The target is a bacterial winged helix-turn-helix transcriptional regulator.

Target sequence: MANFAGMSPAAMDRLFVALGDASRRHILVQLAERGALSVGEASRGLDLSPAGITKHVKVLEEAGLVSRRLAGRRHVLSLESERLLLAEDWIDRYRSLWEHSLERLAAVAAHLEAEGEDSD

Starting binder: SKKKKKKILKEEMEALMKENNEKIDDVVKENGLGDGTKSFLKRIMEKKIQEKFDELVKEIDAS

Computed backbone of the complex, before any changes:
Amino acid sequence: MANFAGMSPAAMDRLFVALGDASRRHILVQLAERGALSVGEASRGLDLSPAGITKHVKVLEEAGLVSRRLAGRRHVLSLESERLLLAEDWIDRYRSLWEHSLERLAAVAAHLEAEGEDSD
Amino acid sequence: SKKKKKKILKEEMEALMKENNEKIDDVVKENGLGDGTKSFLKRIMEKKIQEKFDELVKEIDAS
């Protein structure tokens, strides 16, 4: 575990903590779809205070998912695509947990249908 | 009946969620992962199973 692309378990945990919030995922989607954006642009549509947005961006930066640069007086955020792809690869190790469950649920539904239209 | 089929399917869904929460606990422990990773995996798994359940209920209602 400790040597997955050089990331420690603690670093992986920070990454998944960062991904666990819908507002932070909104910010990431904006950056992925639109490229580098100001904090205001990336957070458009979120019903959060400026302090709340700042906290979310900090969490994303600390997880390595977002980088920031100054363009004049503007703070511009960019998505760190390689870190996001690493999270995806890591999740794939556990994909079987829900895939097996989905198959079992579908099998139960199929069995119930096969018992006929009226089992009263 | 459709109501009886949905009840049985819901009971299975709930059993699967419990089983997977336990497996996730074991995976997190075995790999030294933290609560953030545990919460994230549980949320993904629950969402996927719930979505499949909703699809299957819709199929039962349409049959």

All structures and binding effects described here were computed, not measured.

## E to I at position 12

The first mutant swapped E to I at position 12, which was predicted to be tolerated. In the binder's first helix, E12 had formed a salt bridge with target R104 and rested against L105 and V108. Isoleucine kept only the nonpolar contacts, suggesting that this salt bridge was dispensable. The starting design remained the reference.

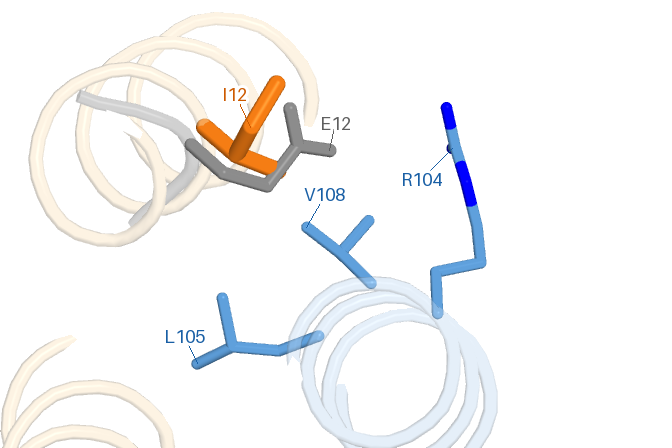
E to I at position 12 beside target R104, L105 and V108, with the old side chain gray, the new one orange and target residues blue, as in all close-ups. Here and below, any dashes link polar atoms that lie close in one sampled model; the text goes by what most predictions agree on, which may be fewer bonds.

## I to Y at position 49

With I to Y at position 49, in the second helix, the modelled interaction stayed about level. Isoleucine had touched target S101, while tyrosine also hydrogen-bonded to it and reached L102. Losses elsewhere, including the salt bridge from binder E12, may have offset those gains. The swap was not kept.

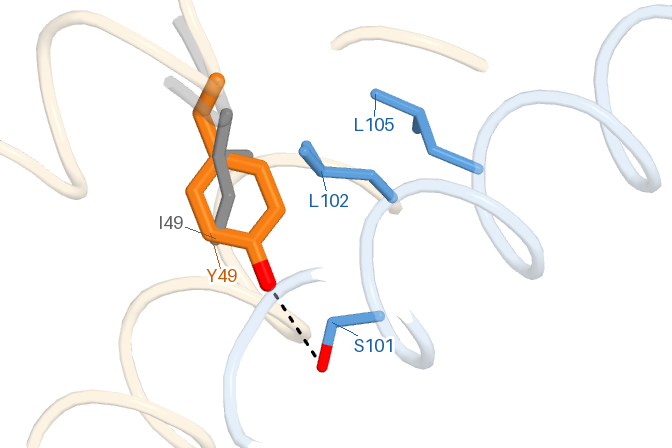
I to Y at position 49, with target S101, L102 and L105.

## T to Q at position 37

Swapping T to Q at position 37 made the modelled interaction much stronger. Early in the second helix, threonine had touched target F16 and hydrogen-bonded to D13 through both backbone and side chain. Glutamine kept the backbone bond and lay against target M12, D13, F16 and W90. Its longer reach probably filled this site better, outweighing the lost side-chain bond. This mutant became the reference.

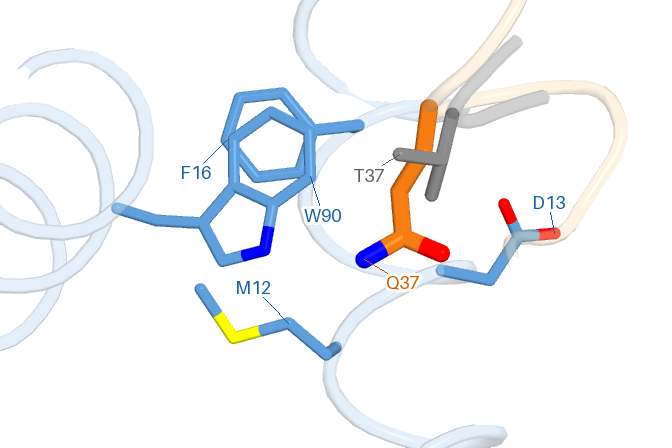
T to Q at position 37, with target M12, D13, F16 and W90.

## Positions 9, 20, 49 and 56

This mutant combined L to V at position 9, N to L at 20, I to T at 49 and L to Q at 56. It was expected to be a weaker binder and was set aside.

Binder V9 no longer reached target V108, T49 lost S101, and Q56 lost L105. Binder L20 gained target W98 but gave up the hydrogen bond to S101. Thinner nonpolar coverage of this target helix is a plausible cause, though no single swap can be blamed.

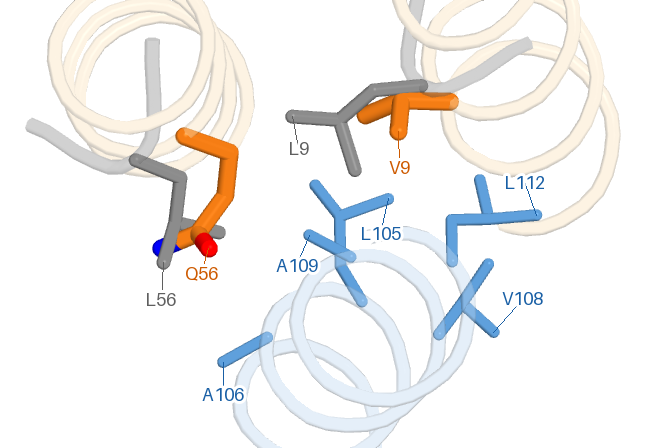
L to V at position 9 and L to Q at 56, with target L105, A106, V108, A109 and L112.

## I to T at position 8

I to T at position 8 left predicted binding essentially unchanged. Both side chains touched target L112, so this spot near the binder's N-terminus seemed able to accept a smaller, more polar residue. The reference kept isoleucine.

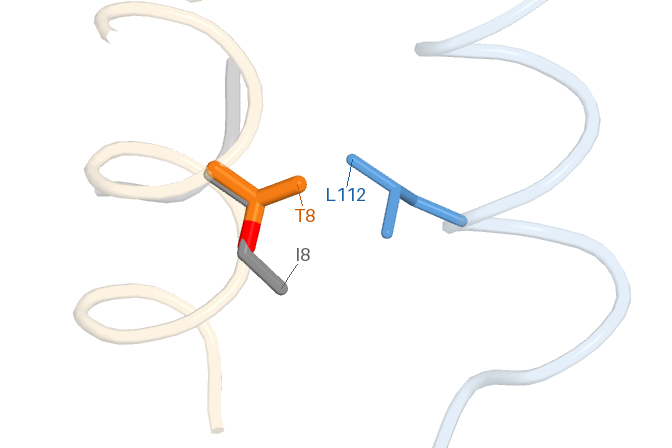
I to T at position 8, next to target L112.

## Positions 40, 41, 43 and 56

Together, F to M at position 40, L to I at 41, R to K at 43 and L to E at 56 were predicted to be damaging. Binder M40 held target F16 and L19 but lost I91, while I41 still met W90 and Y94. K43 left a positive charge near target R25, as arginine had.

Binder E56 touched only target A109, where leucine had also covered L105 and A106. A carboxylate may suit that nonpolar patch poorly, but its effect was not isolated. None of the swaps was kept.

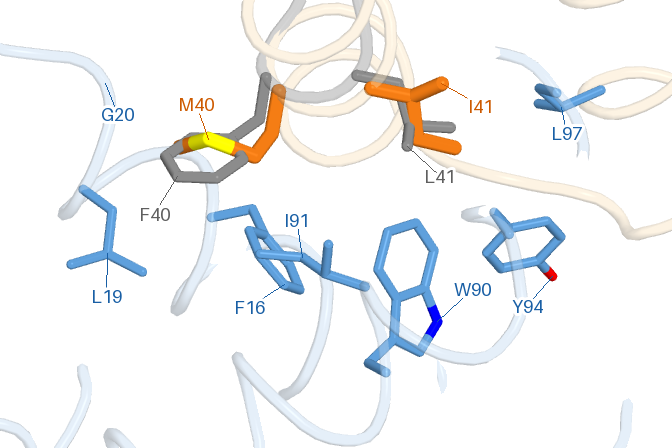
F to M at position 40 and L to I at 41, with target F16, L19, W90, I91 and Y94 among the residues drawn.

## Q to H at position 37

The modelled interaction became much weaker with Q to H at position 37. Histidine touched the same target residues as glutamine and even added a hydrogen bond to D13, so its own contacts did not explain the drop. Elsewhere, binder F40 lost target L19, L56 lost A106, and K5 lost a salt bridge to E113. The rigid ring may have shifted how the binder sat. Glutamine stayed.

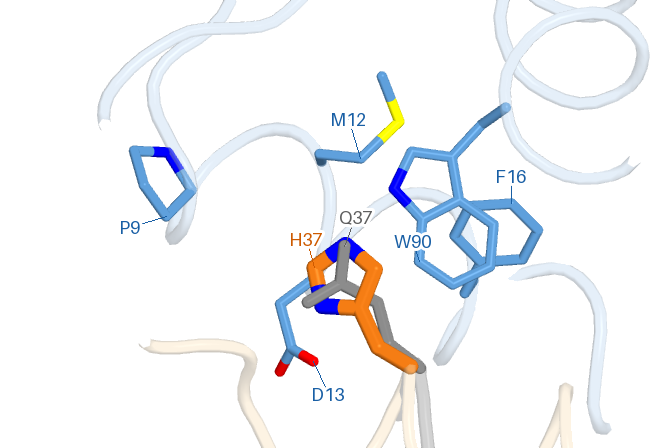
Q to H at position 37, with target P9, M12, D13, F16 and W90.

## Positions 27, 36, 49 and 52

A mutant carrying V to M at position 27, G to I at 36, I to L at 49 and K to M at 52 was expected to be a far weaker binder. Binder M27 and M52 kept their predecessors' contacts, while L49 lost target L102.

Binder I36 retained glycine's backbone bond to target D13 and added bulk against D13 and V17, while neighboring Q37 lost its close fit against D13. Crowding there is one possible explanation, and the reference was unchanged.

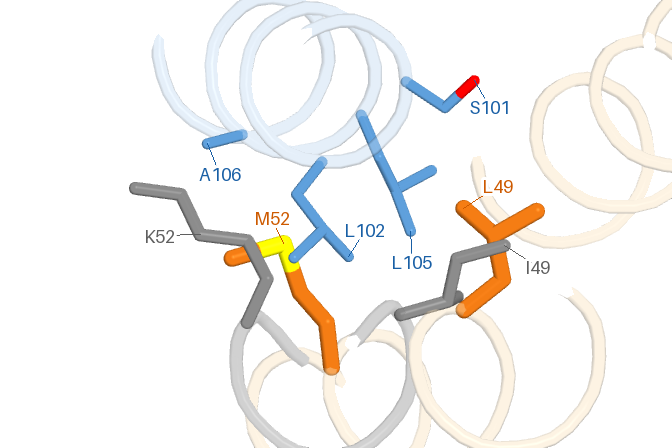
K to M at position 52 and I to L at 49, with target S101, L102, L105 and A106.

## Positions 9, 37, 52 and 56

L to F at position 9, Q to K at 37, K to I at 52 and L to M at 56 were jointly predicted to be severely damaging, and were dropped. The binder could not be placed reliably, leaving the new contacts unknown. The swaps disturbed both the glutamine site beside target F16 and W90 and the binder residues covering target L105, and either change could have mattered.

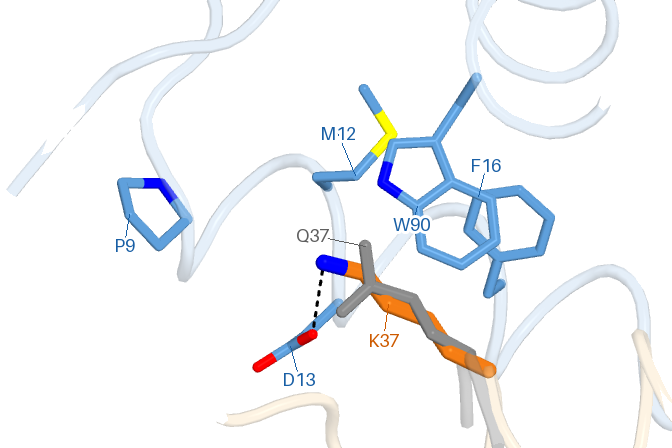
Q to K at position 37, with target P9, M12, D13, F16 and W90.

## Positions 8, 40, 41 and 44

After I to N at position 8, F to K at 40, L to F at 41 and I to V at 44, the modelled interaction was far weaker. No dependable bound arrangement emerged, and the reference stood. Binder F40 had sat against target F16, L19 and I91, a greasy site where lysine's charge would probably be costly. Changing binder L41 and I44 could also have upset the fit against target W90, Y94 and W98.

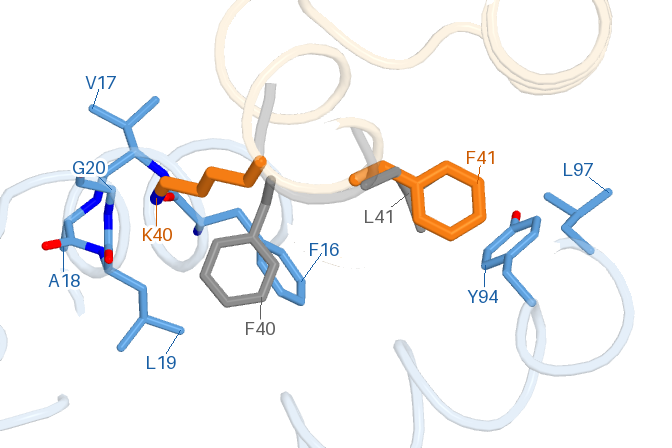
L to F at position 41 and F to K at 40, laid onto the reference pose, with target F16, L19, Y94 and L97 among the residues drawn.

## Positions 37, 40, 43 and 48

Next came Q to L at position 37, F to E at 40, R to I at 43 and K to L at 48, a set predicted to be highly damaging. Its position on the target was too uncertain to read contacts from, and it was discarded. Losing the glutamine and putting a charge into F40's nonpolar site were both plausible causes, which this mutant could not separate.

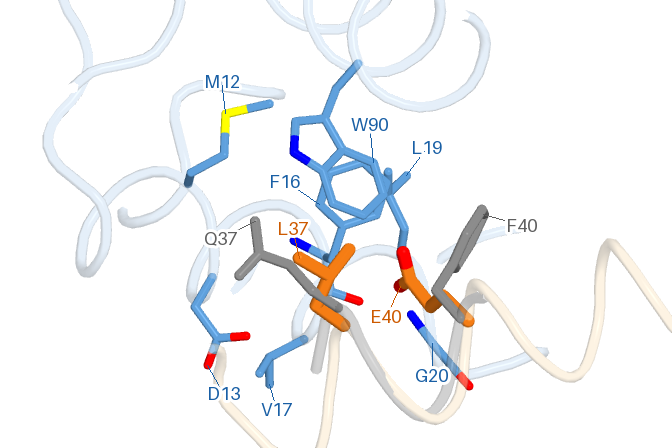
Q to L at position 37 and F to E at 40, laid onto the reference pose, with target M12, D13, F16, L19 and W90 among the residues drawn.

## V to Q at position 27

Changing V to Q at position 27 was predicted to be tolerated. Late in the first helix, glutamine leaned on target Y94 as valine had, and binder N31 gained a hydrogen bond to that tyrosine. The extra bond brought no clear benefit, so valine stayed.

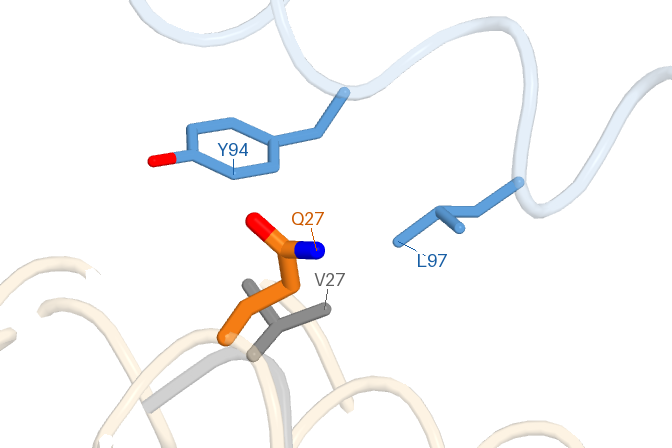
V to Q at position 27, with target Y94 and L97.

## Positions 5, 20, 35 and 43

K to M at position 5, N to D at 20, D to E at 35 and R to L at 43 were together predicted to be advantageous. Binder M5 lay against target L112 and E113 without lysine's salt bridge. D20 preserved the hydrogen bond to target S101, and E35, like the aspartate before it, only grazed target D13.

Binder L43 removed a positive charge from beside target R25. Relief of that repulsion is a reasonable explanation, although no mutant tested it alone. All four swaps entered the new reference.

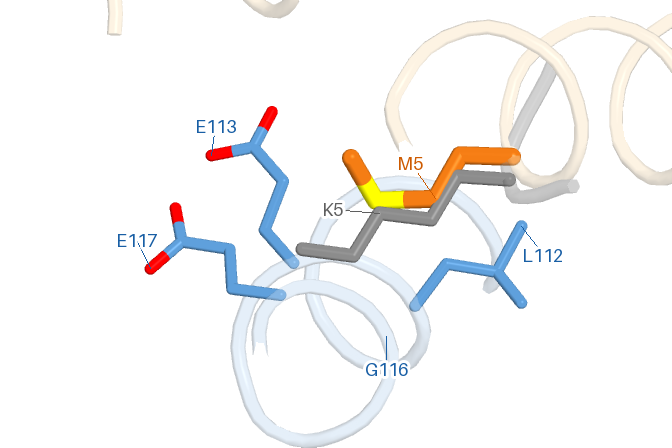
K to M at position 5, with target L112, E113, G116 and E117.

## K to Q at position 47

The modelled interaction hardly moved with K to Q at position 47. Lysine had made no lasting contact and glutamine merely brushed target R25, suggesting that this second-helix position lay outside the main interface. The swap was not adopted.

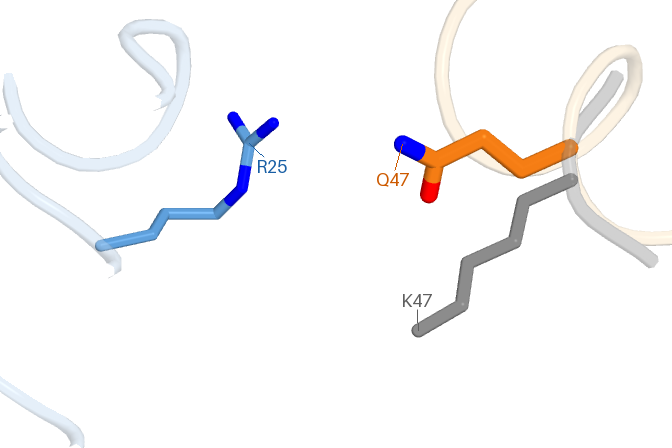
K to Q at position 47, near target R25.

## Positions 24, 33, 40 and 63

With I to F at position 24, L to Y at 33, F to L at 40 and S to R at 63, the mutant was expected to bind about as well as the reference, which stayed in place. Binder F24 reached target W90 and Y94, and Y33, in the loop, hydrogen-bonded to both. Binder R63 formed a salt bridge with target E117.

Meanwhile, binder L40 kept target F16 and L19 but lost G20 and I91, and binder K23 came near the like-charged target R104. Gains and losses may have cancelled.

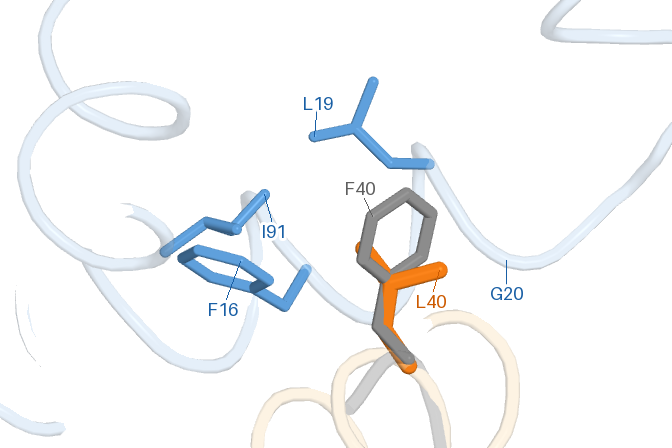
F to L at position 40, with target F16, L19, G20 and I91.

## M to Y at position 45

M to Y at position 45 was predicted to be neutral. Both side chains rested on target W98 from the second helix, and the aromatic ring reached no new partner. Methionine was retained.

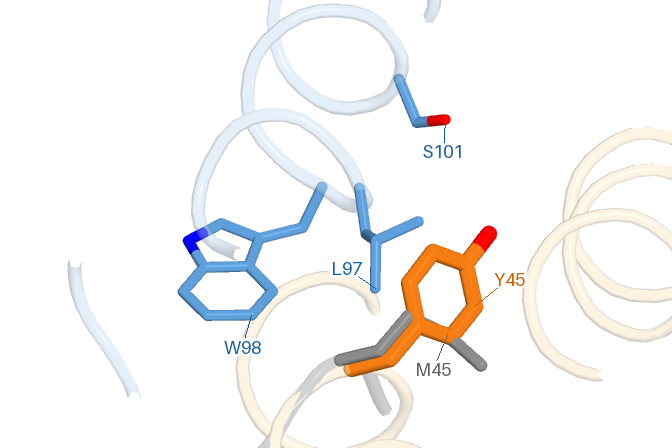
M to Y at position 45, with target L97, W98 and S101.

## The final design

The best design carried T to Q at position 37, plus K to M at 5, N to D at 20, D to E at 35 and R to L at 43. It was expected to be a much stronger binder than the start, and its interface was modelled with confidence.

Final binder: SKKKMKKILKEEMEALMKEDNEKIDDVVKENGLGEGQKSFLKLIMEKKIQEKFDELVKEIDAS

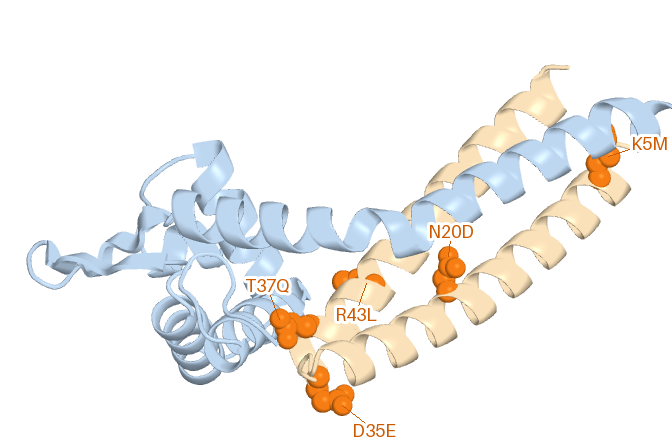
The final complex, with the target pale blue, the binder pale orange and side chains that differ from the start as orange spheres.

## What this target wants

The predictions favor glutamine at binder position 37, beside target F16 and W90, with the backbone at positions 36 and 37 bonded to target D13. This was the clearest preference, since both threonine and histidine fared far worse.

The remaining evidence came largely from combined swaps. It favors a sizeable nonpolar residue at binder position 40 against target F16 and L19, and leucines at 9 and 56 around target L105 and A109. The final model also used binder L41, I44 and M45 to cover target W90, Y94 and W98. A hydrogen-bonding residue at position 20 appears to suit target S101, and an uncharged one at 43 to suit the area near target R25. Binder positions 8, 12, 27, 45, 47 and 49 each accepted a single swap with little effect.

The models argue against charge at position 40, polar residues at 56 and bulk at 36, though none was tested alone. Extra hydrogen bonds did not reliably strengthen predicted binding, and a close fit to the target's nonpolar surface seemed the better guide.